Researcher: What surface does the binder cover?

Modeller: Mainly a stretch of strands, with adjoining loops and part of a helix, on an SRPBCC family protein from Flexivirga. All structures and outcomes here are predictions, and none rests on measured binding.

Researcher: The target sequence is MPKNLEEFIEIDASPAAVWAIASDLTRMPEWSPQTRKTIIRGGPIGEGSLMINLNRSGIKVWPTRSKVVAFEPEQRIAWKIRENHAIWSFELESMDDGTRTKLIERRDVSGDTTKLSKTLIDKFMSGETAFEQDLAIGMRQTLQRIRRAAESAS

The starting antibody Fv, our first reference, is VH: EVQLLESGPELVRLGASVKVSCKASGYTDGITTDYWVKQSHGKSLEWIGYILPDIDFTSYNQKFKGKATLTVDKSSSTAFMHLNSLTSEDSAVYYCARDDDNDDSDPALEYWGQGTSVTVSS VL: DIVMTQAAPSVPVTPGESVSISCRSSKSLYDYNRGTSLYWFLQRPGQSPQLLIYRVSNRYSGVPDRFSGSGSGTAFTLRISKVEAEDVGVYYCMQDSFFPLTFGGGTKLDVK

Numbering runs sequentially along each chain, and residues without a heavy-chain or light-chain label are the target's. Is predicted binding preserved, improved or reduced following heavy-chain I55W, in CDR-H2?

Modeller: The isoleucine nestles against K37, I39, I52 and L54. Predicted binding is sharply reduced. No reliable bound arrangement emerges, perhaps because tryptophan is too bulky for this patch.

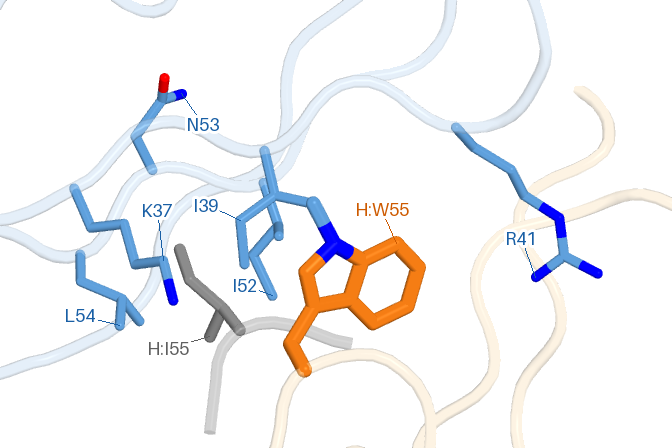
Heavy-chain I55W near I39, I52 and L54, with the old side chain gray, the new orange and target residues blue. The close-ups each come from a single predicted structure, whose polar contacts are dashed; some don't hold up in repeat predictions, and the text doesn't count them.

Researcher: What would you expect heavy-chain G30W, in CDR-H1, to do?

Modeller: The glycine makes a backbone hydrogen bond to R41. I expect little change. Tryptophan lies against R41 and L50, possibly just compensating for that bond.

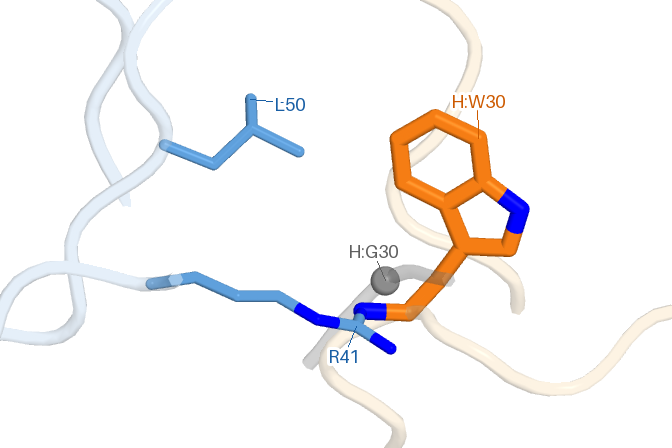
Heavy-chain G30W beside R41 and L50.

Researcher: Is light-chain Y32R, in CDR-L1, bad news for binding?

Modeller: The tyrosine contacts P2, F131 and L135 and hydrogen-bonds to R107 and E132. The prediction is neutral. Arginine keeps only F131, so the other contacts may be worth less than they appear.

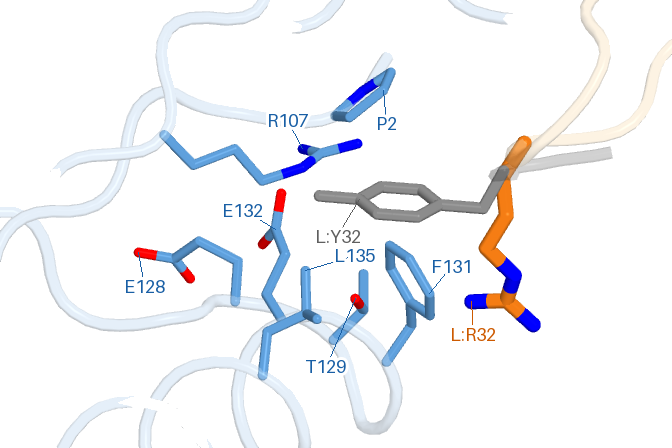
Light-chain Y32R near R107, F131 and E132.

Researcher: How does binding fare after heavy-chain D103S, in CDR-H3?

Modeller: The aspartate only grazes R82. Predicted binding is preserved. Serine finds no lasting partner, and there was probably little to lose.

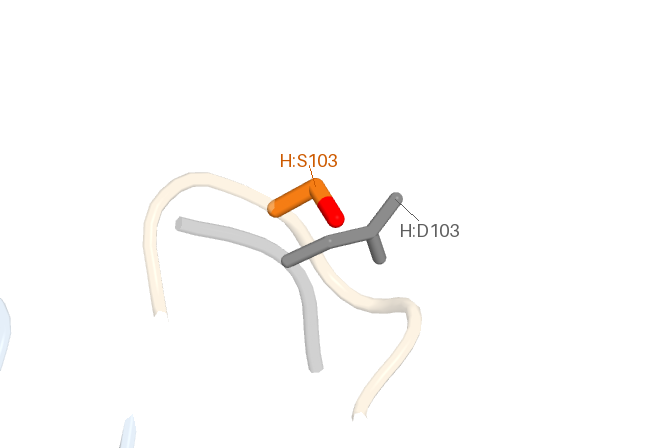
Heavy-chain D103S, with no target residue close enough to draw.

Researcher: What do you expect from heavy-chain T33N+L52R+D106Y?

Modeller: The threonine hydrogen-bonds to R65, the leucine rests on I52 and P63, and the aspartate has a backbone hydrogen bond to R82. Probably much weaker binding. The complex cannot be placed reliably. Arginine may suit that nonpolar patch poorly, but no mutation can be singled out.

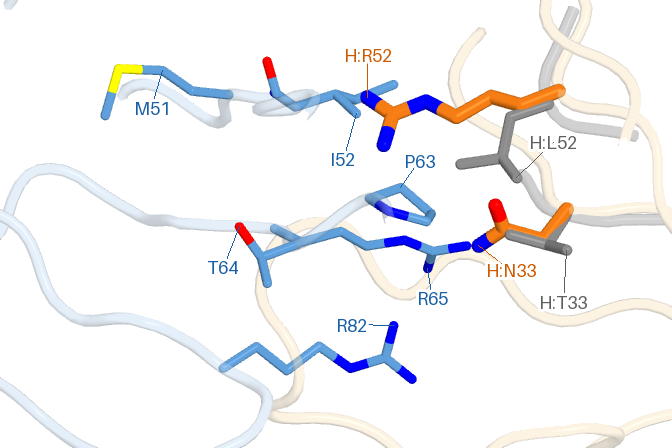
Heavy-chain L52R+T33N laid onto the reference pose, near I52, P63 and R65.

Researcher: Does heavy-chain L52H+D104G with light-chain Y30F hurt?

Modeller: The leucine covers I52 and P63, the aspartate forms a salt bridge with K80, and the tyrosine meets P2 and E128. No, predicted binding rises, and this becomes the reference. Histidine keeps the leucine's partners, glycine gives up the bridge, and phenylalanine reaches F124. Heavy-chain D103 gains a backbone hydrogen bond to K67. Glycine might let CDR-H3 settle differently, but the credit belongs to the set.

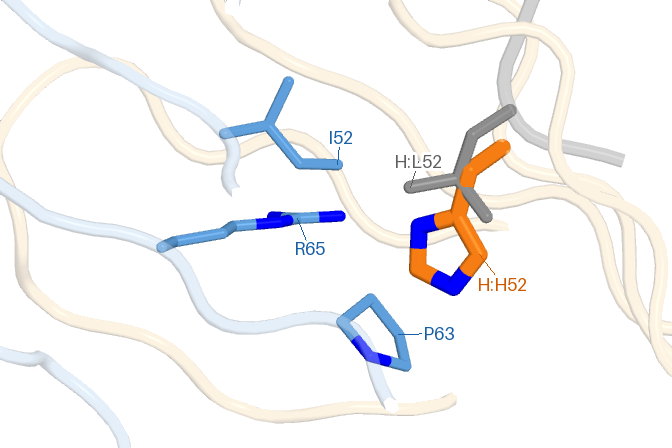
Heavy-chain L52H beside I52, P63 and R65.

Researcher: Is binding preserved, improved or reduced with heavy-chain F57I?

Modeller: This CDR-H2 ring lies across L54, V61 and P63. Predicted binding is greatly reduced. The binding geometry becomes uncertain, suggesting that a smaller, branched side chain cannot replace the broad aromatic face.

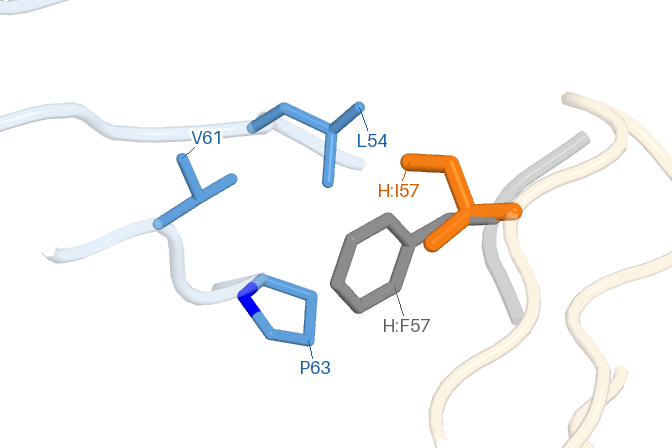
Heavy-chain F57I laid onto the reference pose, near L54, V61 and P63.

Researcher: What should heavy-chain T32L+D101Y with light-chain F30L do?

Modeller: The threonine skims R65, the aspartate contacts R65 and pairs with R82, and the phenylalanine touches F124. Probably very little, so the reference stands. Tyrosine spreads over L50, R65, S66 and R82, heavy-chain L32 stays marginal, and light-chain L30 meets L116. Heavy-chain D54 loses its salt bridge to R41 and heavy-chain D103 its bond to K67, so gains and losses may cancel.

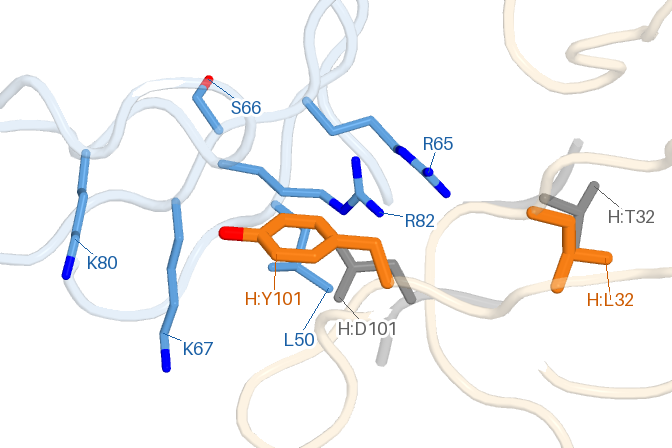
Heavy-chain D101Y+T32L near L50, R65, S66 and R82.

Researcher: Is heavy-chain D101F on its own bad news?

Modeller: It replaces that same CDR-H3 aspartate, which leans on R65 and bridges to R82. The prediction is good news: binding rises, and we carry it forward. The ring contacts L50, R65, S66, K67 and R82. Covering leucine and the hydrocarbon stems of basic side chains seems to outweigh the salt bridge. Tyrosine made similar contacts, but its hydroxyl or its companion mutations may have offset the benefit.

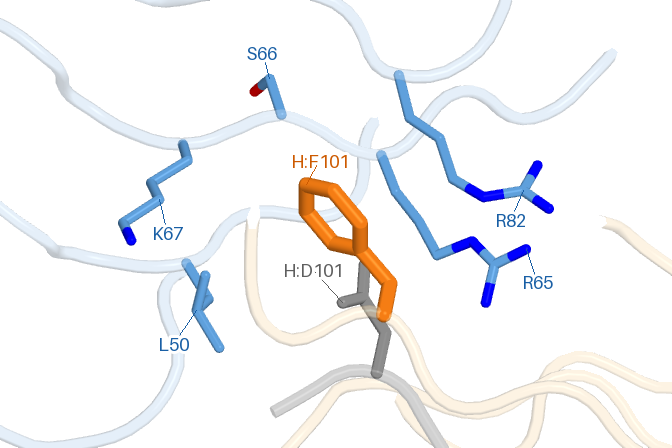
Heavy-chain D101F among L50, R65, S66, K67 and R82.

Researcher: Where does light-chain Y32D leave binding?

Modeller: The tyrosine now contacts P2, R107, F131 and E132 and hydrogen-bonds to the K3 backbone. Predicted binding is preserved. Aspartate, like arginine, retains only F131. With either charge tolerated, this position looks permissive.

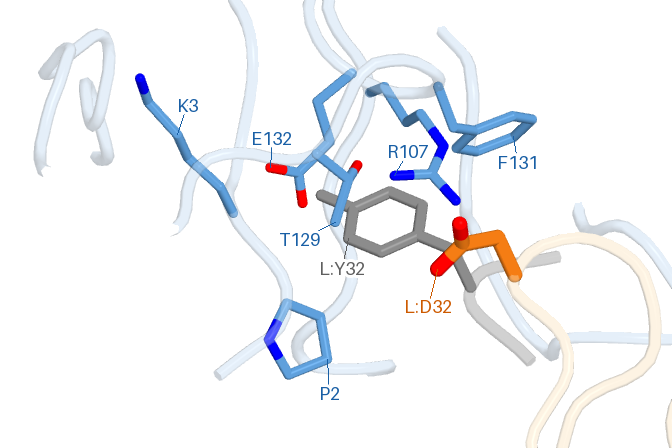
Light-chain Y32D near P2, R107, F131 and E132.

Researcher: What would you expect of light-chain R55H, in CDR-L2?

Modeller: The arginine hydrogen-bonds to H85. Probably no real change in binding. Histidine hardly reaches H85, suggesting that the bond contributes little.

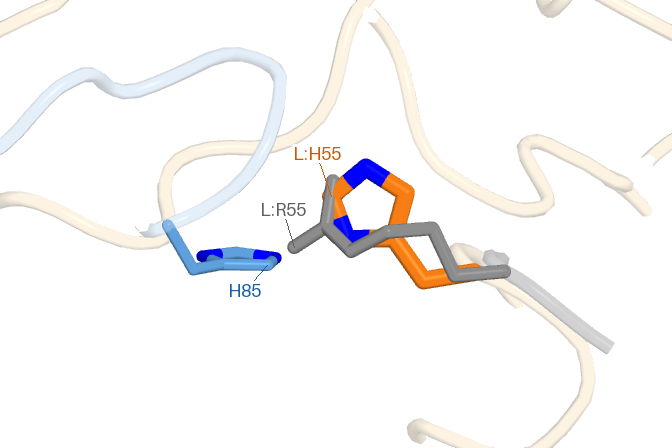
Light-chain R55H beside H85.

Researcher: Does binding suffer with heavy-chain F57I+N102W+D103Q?

Modeller: The phenylalanine covers L54, V61 and P63, the asparagine brushes L50 and K67, and the aspartate now has a salt bridge to K67. Yes, predicted binding suffers badly. No dependable complex forms. Heavy-chain F57I did that alone, so we learn little about the other two.

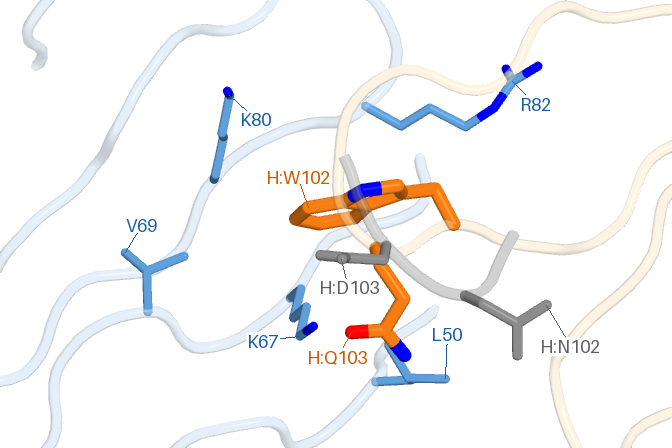
Heavy-chain N102W+D103Q laid onto the reference pose, near L50, K67 and R82.

Researcher: Does heavy-chain Y35S+I55Y+S105T preserve, improve or reduce binding?

Modeller: The tyrosine only skirts R65, and the serine R82 and H85, while the isoleucine fits against K37, I39, I52, N53 and L54. Predicted binding falls steeply. The placement is again unreliable. Given the tryptophan result, I suspect the large ring at heavy-chain position 55, though it is not isolated here.

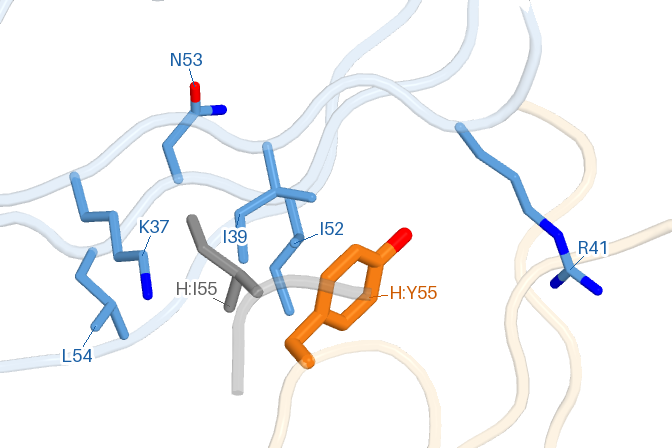
Heavy-chain I55Y near K37, I39, I52 and L54.

Researcher: What do you expect light-chain R34Y, in CDR-L1, to do?

Modeller: The arginine makes only glancing contact with E83 and N84. The mutation probably strengthens binding, and it joins the reference. Tyrosine hydrogen-bonds to W62 and lies against W62, T64, E83 and N84, while light-chain N33 gains a hydrogen bond to N84. A rigid ring with a polar tip appears to fill this mixed surface better than flexible arginine.

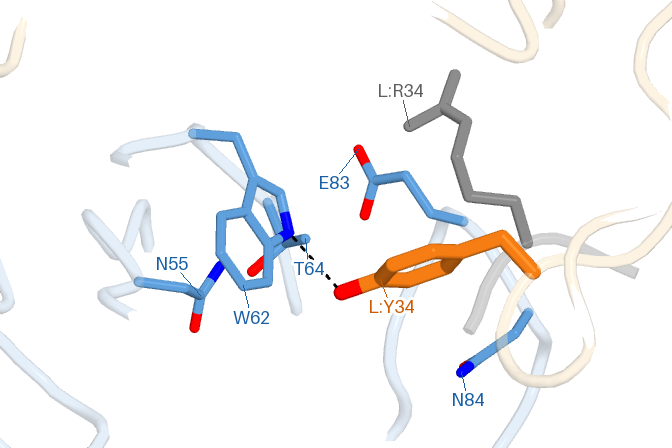
Light-chain R34Y among W62, T64, E83 and N84.

Researcher: Is heavy-chain I55T bad news?

Modeller: The isoleucine still sits against K37, I39, I52, N53 and L54. Yes, predicted binding drops sharply. Threonine keeps only I39 and I52, and light-chain N33 loses its hydrogen bonds to N84 and R107. Smaller and more polar fares poorly, as did larger and aromatic, so the site seems to need both isoleucine's size and its hydrophobicity.

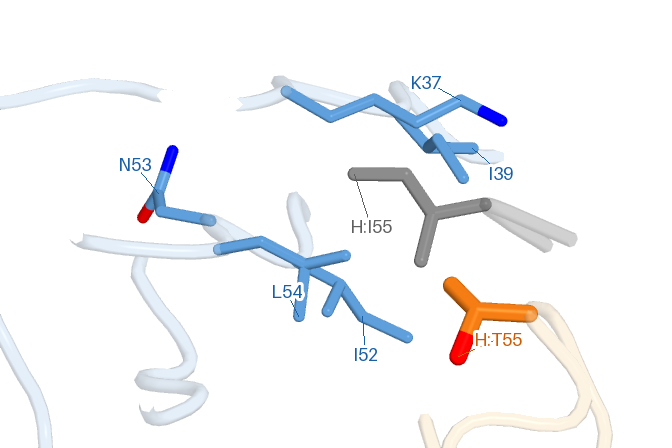
Heavy-chain I55T near K37, I39, I52 and L54.

Researcher: Which design is best overall?

Modeller: The one from the light-chain R34Y round, carrying heavy-chain L52H+D101F+D104G and light-chain Y30F+R34Y. Its interface is confidently modelled, and it is predicted to bind far better than the start.

Its sequence is VH: EVQLLESGPELVRLGASVKVSCKASGYTDGITTDYWVKQSHGKSLEWIGYIHPDIDFTSYNQKFKGKATLTVDKSSSTAFMHLNSLTSEDSAVYYCARDDFNDGSDPALEYWGQGTSVTVSS VL: DIVMTQAAPSVPVTPGESVSISCRSSKSLFDYNYGTSLYWFLQRPGQSPQLLIYRVSNRYSGVPDRFSGSGSGTAFTLRISKVEAEDVGVYYCMQDSFFPLTFGGGTKLDVK

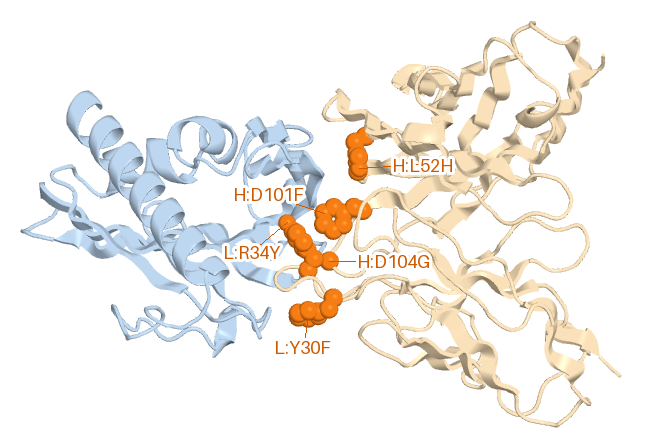
The final complex, with the target pale blue, the binder pale orange and side chains that differ from the start as orange spheres.

Researcher: So what does this target want from a binder?

Modeller: The predictions favor isoleucine at heavy-chain 55 and phenylalanine at heavy-chain 57, covering the nonpolar patch around I39, I52, L54 and P63. They also favor phenylalanine at heavy-chain 101, over L50, R65 and R82, and tyrosine at light-chain 34, against W62.

Around these, heavy-chain I31 lies along L50 to I52, heavy-chain T33 hydrogen-bonds to R65, heavy-chain D99 pairs with R65 and R82, and light-chain N33 bonds to N84 and R107. None is changed alone, so their importance is inferred from contacts. Heavy-chain 30 and 103 and light-chain 32 and 55 tolerate the substitutions tried, without predicted gain.

The predictions argue against bulky rings or a small polar residue at heavy-chain 55, against trading the ring at heavy-chain 57 for isoleucine, and against assuming that a basic target residue is always best met by an acid.